Biochemist: The target is a bacterial Rrf2 family transcriptional regulator: MEITRQADYAVRAVLELALRDPEVRVPREEIAAEHGIPAPFLTKIVARLAAEGILDTRRGVKGGVRLARPAAQITLLEVIEAIDGPVLLNRCTRRPAECPRDNHCVVHRLWTALRDDLRGRLARVDFGALARQVRTATDSTLARAKGG

The starting minibinder is: DAEYDRAYARLVDIFFDFGGRSEREERVFDRFEARWERMRRDGDRDFERLLRDFERAMRRVNQ

Predicted structure:
């Protein structure tokens, strides 16, 4: 399983905003340039995240993008699913009716359990924790560069 | 060139209009992004054909 390019872009954009002052709006163009995201892609991604209550957008000269909720209240799962839809490991977990043997299939139950475990893990990761991890990694990189 | 940028934005518009949520759709987009890159390198401006072919490909993977 791979997340899509657009979901990866969304995760990067939300993480960037989580590292910034939550009260300061960031121009979309700045986020796009910082992360190498094509501007039209970011426009669509921001629209989807705003529709899900993850980002808050404002037009105009002083406009831009910011998190709609505290970073600690935004999960990795909801950002991925806002872009890609429900996380699936196999076609048979999309809808039980997609596998004609759903009620009698041991393999279907295995895939369903693994999908739920994966979704649970993604739901426990929040952007507050991710931002702290990035800051810790940045501090370690700076300490190693100074020590070198 | 502004015309190439506009064509790219229209590829993205079409992609998201079909959903843009699946790996199958992403693979189609990747093929047409590569074609757009070649067109830009070679000076090919047949954007109507690019977009028409892309829409057809997106429709096919969403059947």
């Amino acid at each position: 399983m791979e997340i899509t390019r657009q979901a990866d872009y969304a995760v990067r954009a939300v993480l960037e905003l989580a590292l910034r002052d939550p009260e300061v709006r960031v121009p979309r163009e700045e986020i796009a340039a910082e992360h190498g995201i094509p501007a039209p892609f970011l426009t669509k991604i921001v629209a989807r995240l705003a529709a899900e209550g993850i980002l808050d957008t404002r037009r105009g000269v002083k406009g831009g993008v910011r998190l709609a909720r505290p970073a600690a209240q935004i999960t990795l799962l909801e950002v991925i699913e806002a872009i890609d839809g429900p996380v699936l490991l196999n076609r048979c977990t999309r809808r039980p009716a997609e596998c004609p043997r759903d009620n009698h299939c041991v393999v279907h139950r295995l895939w369903t359990a693994l999908r739920d475990d994966l979704r649970g893990r993604l739901a426990r990761v929040d952007f507050g924790a991710l931002a702290r991890q990035v800051r810790t990694a940045t501090d370690s990189t700076l300490a190693r560069a100074k020590g070198g | 060139d502004a015309e190439y940028d506009r064509a790219y934005a229209r590829l993205v518009d079409i992609f998201f209009d079909f959903g843009g949520r699946s790996e199958r759709e992403e693979r189609v987009f990747d093929r047409f992004e590569a074609r757009w890159e070649r067109m830009r390198r070679d000076g090919d401006r047949d954007f109507e054909r690019l977009l028409r072919d892309f829409e057809r490909a997106m429709r096919r993977v969403n059947q």

Where do they meet?

Structural biologist: The binder's first helix lies against target P38, P40, F41 and K44. The following loop reaches target Q6, R48 and D84, and the second helix meets target E2, T4, R5 and F41. All structures and binding outcomes here are computed predictions, not experimental measurements.

Biochemist: What does F16S do to the binder?

Structural biologist: Predicted affinity falls. F16 rests against target F41, K44 and R48, and the serine variant has no reliable placement. Serine is probably too small to cover that surface.

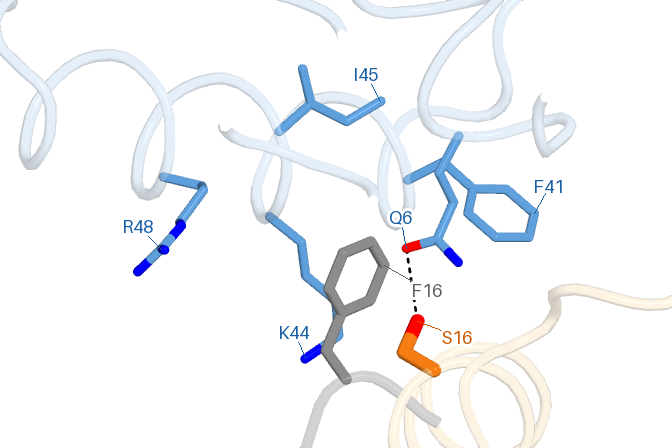
F16S beside target F41, K44 and R48, with the old side chain gray, the new one orange and target residues blue. Throughout, dashed lines are the polar contacts of just the one model drawn; the description keeps to bonds found in a majority of the models.

Biochemist: And E26Y, in the second helix?

Structural biologist: It comes out behind in the prediction. Tyrosine still touches target T4 and R5, but its hydrogen bond moves from the R5 backbone to that of Q6. Binder F15, F16 and R21 each lose a contact, although F16 gains Q6, so the ring may shift its neighbours.

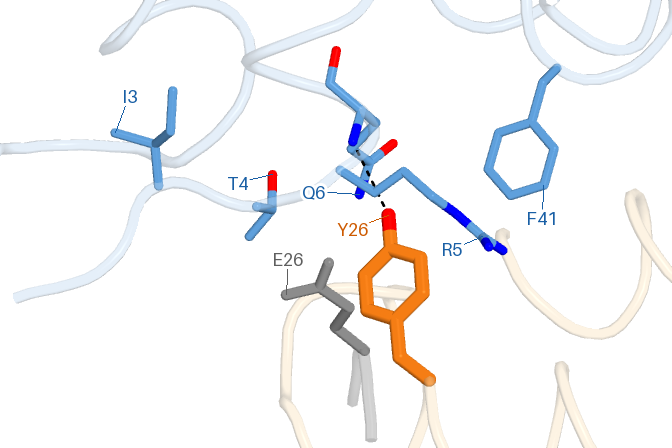
E26Y with target T4, R5 and Q6.

Biochemist: What about E33M?

Structural biologist: Predicted affinity drops. Methionine cannot replace the glutamate's salt bridge to target R5, and the binding arrangement becomes uncertain, suggesting that the charge matters.

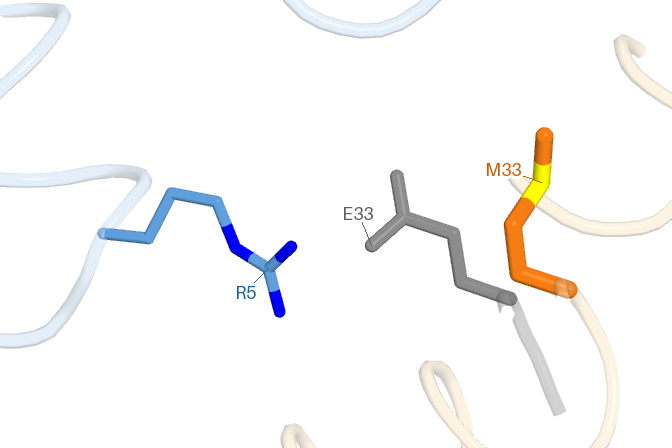
E33M next to target R5.

Biochemist: How does R21M fare?

Structural biologist: It lands far behind in the prediction. Despite lying near the like charge of target R48, R21 rests on D84 and hydrogen bonds to the target backbone at A82 and I83. Methionine's side chain cannot donate such bonds, which may be why no dependable complex emerges.

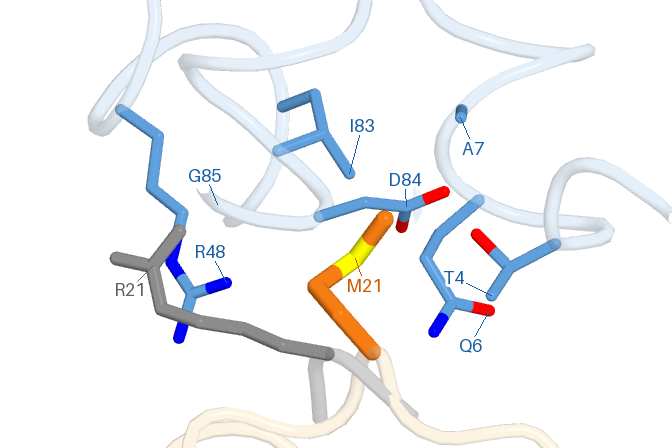
R21M overlaid on the earlier pose, with target R48, I83 and D84.

Biochemist: And E23P/E26Y/E33R together?

Structural biologist: Predicted affinity falls steeply, with no settled binding mode. The original glutamates engage target E2, T4 and R5. Proline can strain a helix and arginine would face R5 with a like charge, but their effects cannot be separated.

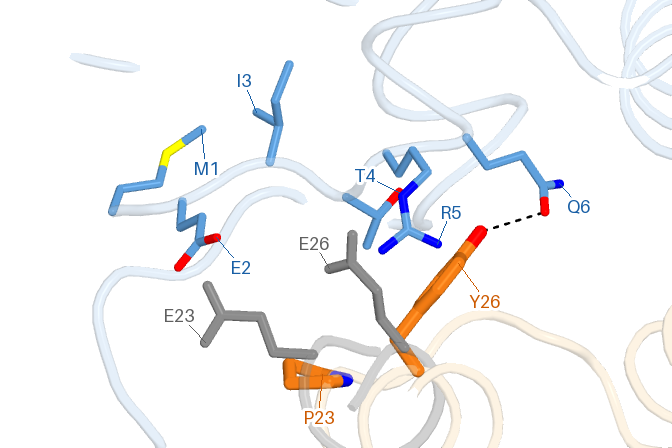
E26Y and E23P with target E2, T4 and R5.

Biochemist: What happens with D13E?

Structural biologist: The prediction is essentially unchanged, so the starting design remains the incumbent. Aspartate forms a salt bridge with target K44, whereas the longer glutamate only grazes it. That pairing seems to contribute little.

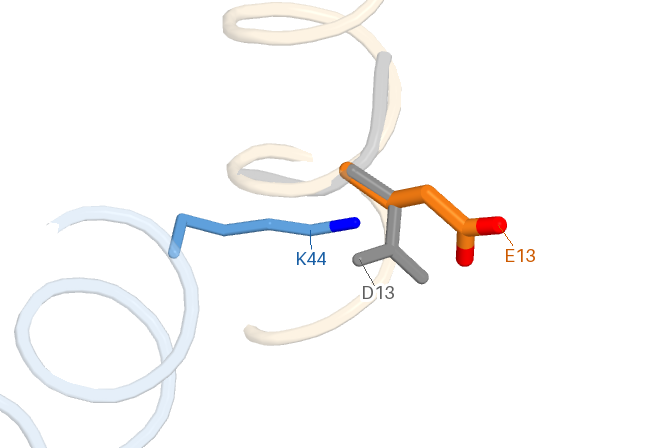
D13E beside target K44.

Biochemist: How about V12I/F16H/F29W?

Structural biologist: This variant trails badly in the prediction and cannot be placed with confidence. All three original residues touch target F41. Enlarging two and making the other more polar may spoil their shared fit.

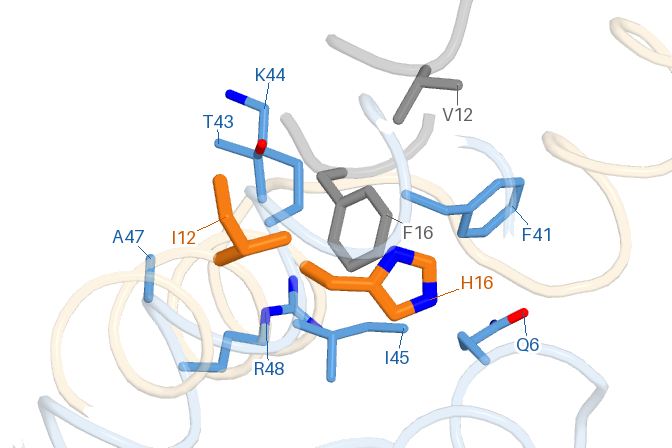
F16H and V12I overlaid on the earlier pose, with target F41, K44 and R48.

Biochemist: What does G20F do in the loop?

Structural biologist: Predicted affinity falls sharply. The G20 backbone hydrogen bonds to target Q6, and with phenylalanine the pose is unresolved. The loop may need glycine's small size or its freedom to bend.

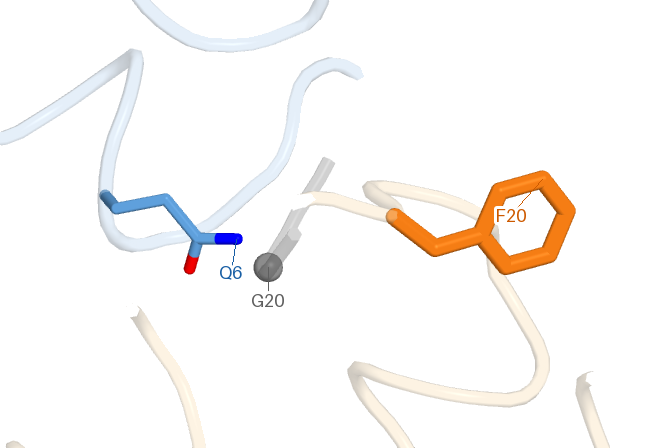
G20F overlaid on the earlier pose, near target Q6.

Biochemist: And F15V/E26Q/F29W?

Structural biologist: It comes out far behind in the prediction, without a trustworthy pose. Binder F15 and F29 both contact target F41, while E26 meets T4 and R5. Reshaping the aromatic cover could be costly, but no single substitution can be blamed.

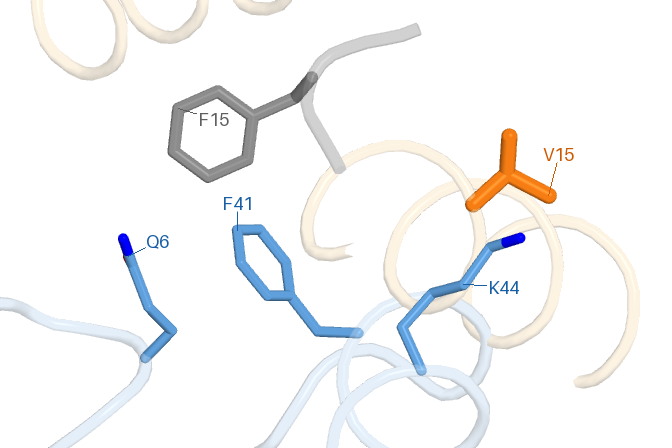
F15V overlaid on the earlier pose, with target Q6, F41 and K44.

Biochemist: What about E26Q alone?

Structural biologist: Predicted affinity rises, making this the incumbent. Glutamine keeps the contact with target T4 and the hydrogen bond to the R5 backbone, and adds one to Q6. An amide can donate as well as accept, which plausibly suits this polar patch. Binder Y8 gains target P40 and F16 gains Q6, though F16, R21 and E23 each give up a hydrogen bond. The previous variant's predicted loss therefore probably comes from its other substitutions.

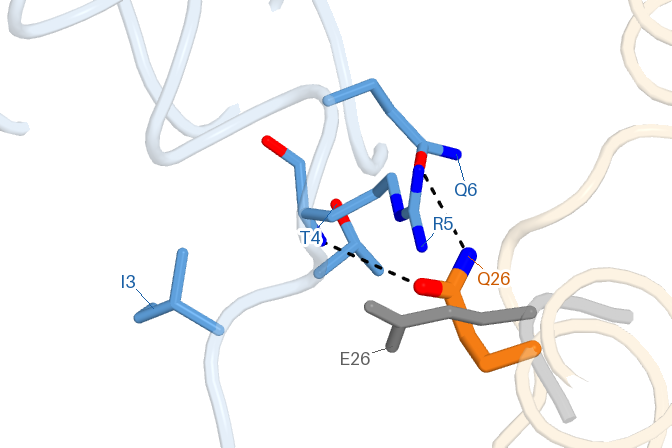
E26Q with target T4, R5 and Q6.

Biochemist: With Q26 in place, what does D5E/F16W/D42R do?

Structural biologist: It comes out ahead in the prediction, and all three substitutions join the incumbent. Tryptophan keeps target Q6, K44 and R48 and trades F41 for I45, while the binder's G19 backbone gains a hydrogen bond to Q6. Binder positions 5 and 42 have no lasting target contact before or after. The larger ring is thus the likeliest cause, though no variant isolates it.

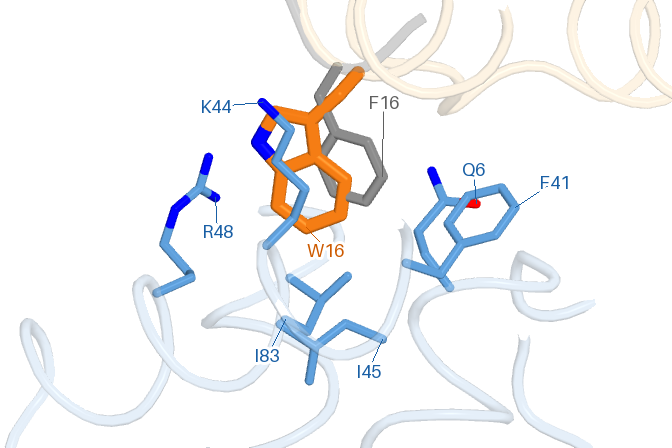
F16W among target Q6, F41, K44, I45 and R48.

Biochemist: And F29Y on that incumbent?

Structural biologist: Predicted affinity falls a long way. Tyrosine lies against target R5 and F41 just as phenylalanine does, but binder E33 loses its salt bridge to R5. The added hydroxyl may disturb that arginine, although the contacts hardly explain so large a drop.

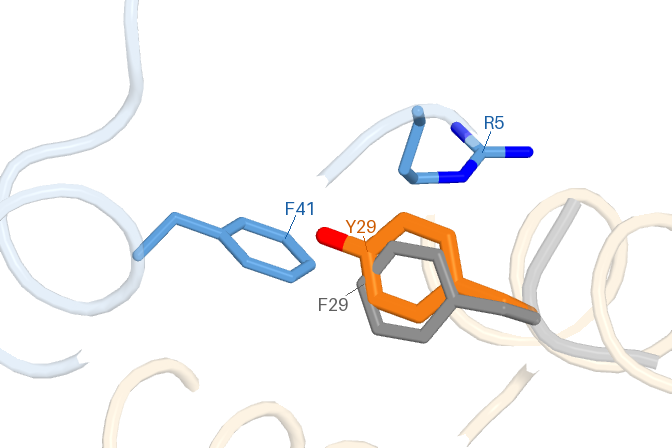
F29Y with target R5 and F41.

Biochemist: How does W16F/E23R/Q26F compare?

Structural biologist: It is far behind in the prediction, with no reliable complex. Arginine would remove the like-charge pairing of binder E23 with target E2. Any benefit is apparently outweighed by shrinking W16 or by losing the Q26 side chain's hydrogen bonds to target R5 and Q6.

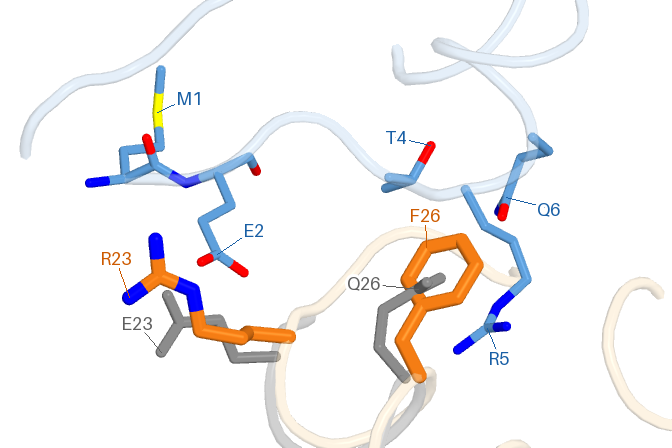
Q26F and E23R overlaid on the earlier pose, with target E2, R5 and Q6.

Biochemist: And W16F/Q26Y/V61A?

Structural biologist: Predicted affinity drops heavily and the placement is uncertain. Binder V61, in the third helix, has no steady contact with the target. Suspicion falls on replacing W16, which reaches target I45, and the hydrogen-bonding Q26, though neither is singled out.

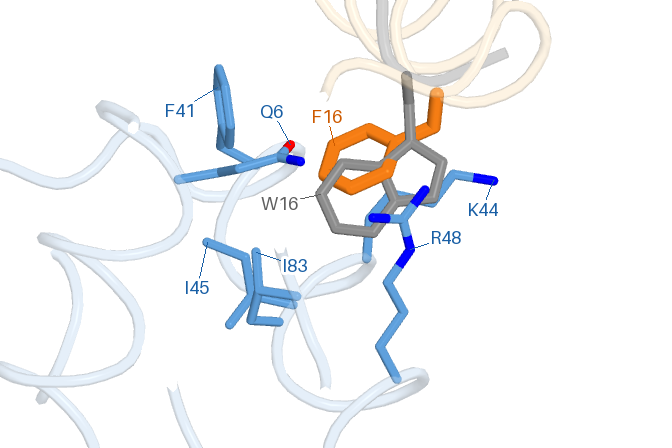
W16F with target Q6, K44, I45 and R48.

Biochemist: What does Q26H do by itself?

Structural biologist: It falls far behind in the prediction, with no convincing pose. Histidine can hydrogen bond, but its rigid ring probably cannot match glutamine's reach to target R5 and Q6.

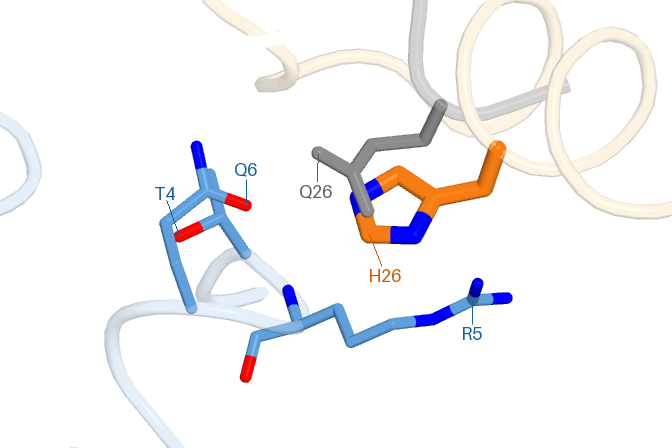
Q26H beside target T4, R5 and Q6.

Biochemist: What about F15M?

Structural biologist: Predicted affinity declines. Methionine still touches target F41, but binder W16 loses R48 and G19 loses its hydrogen bond to Q6. The stiff phenyl ring may brace the helix end and loop.

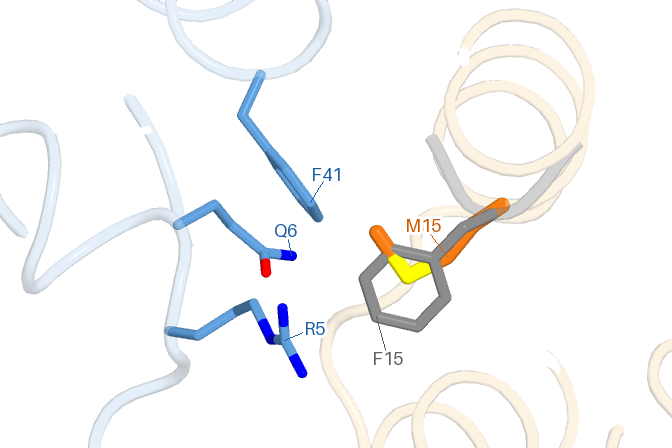
F15M with target Q6 and F41.

Biochemist: How does G20S/R21V/E33K fare?

Structural biologist: The prediction puts it far behind and leaves its position unresolved. In the incumbent, these residues hydrogen bond to target Q6, hold D84 and pair with R5, respectively. A stiffer loop, a shorter side chain and a reversed charge could each contribute.

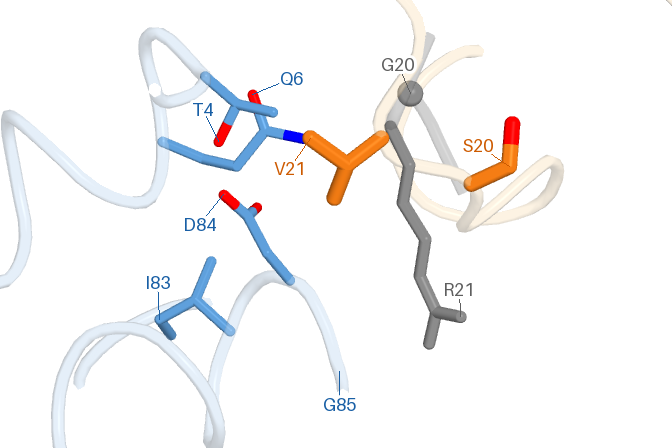
R21V and G20S overlaid on the earlier pose, with target Q6 and D84.

Biochemist: And R21Y/Q26L/D30S?

Structural biologist: Predicted affinity falls steeply, and no stable arrangement is found. The variant replaces the arginine at target D84, the amide at R5 and Q6, and an acid paired with R5. Losing this polar chemistry is a plausible cause, with each substitution's share unknown.

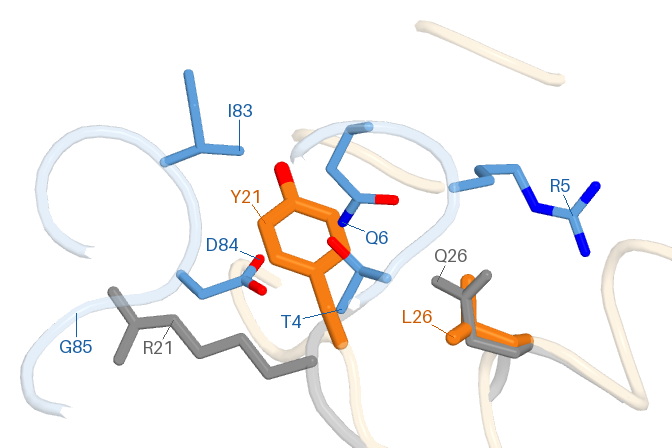
R21Y and Q26L overlaid on the earlier pose, with target R5, Q6 and D84.

Biochemist: Which design is best overall?

Structural biologist: The one carrying D5E/F16W/E26Q/D42R, which is far ahead of the start in predicted affinity and has a confidently modelled interface: DAEYERAYARLVDIFWDFGGRSEREQRVFDRFEARWERMRRRGDRDFERLLRDFERAMRRVNQ

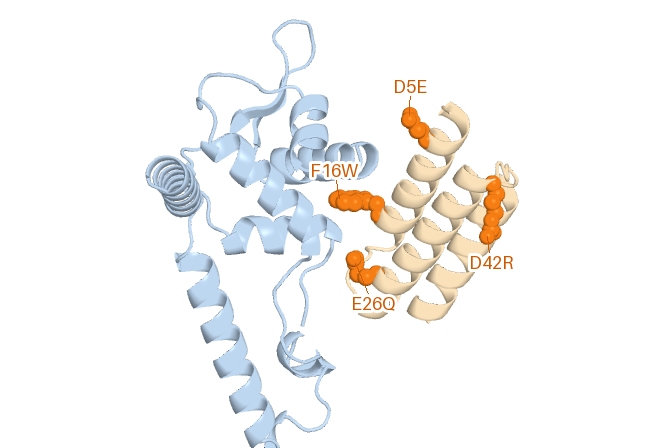
The final complex, with the target pale blue, the binder pale orange and side chains that differ from the start as orange spheres.

Biochemist: What does this target want from a binder?

Structural biologist: The predictions favor a hydrophobic face ringed by well-placed polar groups. Binder Y8, A9 and V12 cover target P38 and P40, and V12, F15 and F29 surround F41, with phenylalanine preferred at both 15 and 29. Position 16 suits a large aromatic, with tryptophan reaching target I45 in the best design.

Around that face, they favor glycine at binder position 20 and glutamine at 26 for target Q6, arginine at 21 for D84, and acids at 30 and 33 for R5, although D30 is never varied alone. Position 13 tolerates either acid. They argue against a small residue at 16, bulk at 20, rings at 26, a hydroxyl on the ring at 29, and giving up the charge at 21 or 33.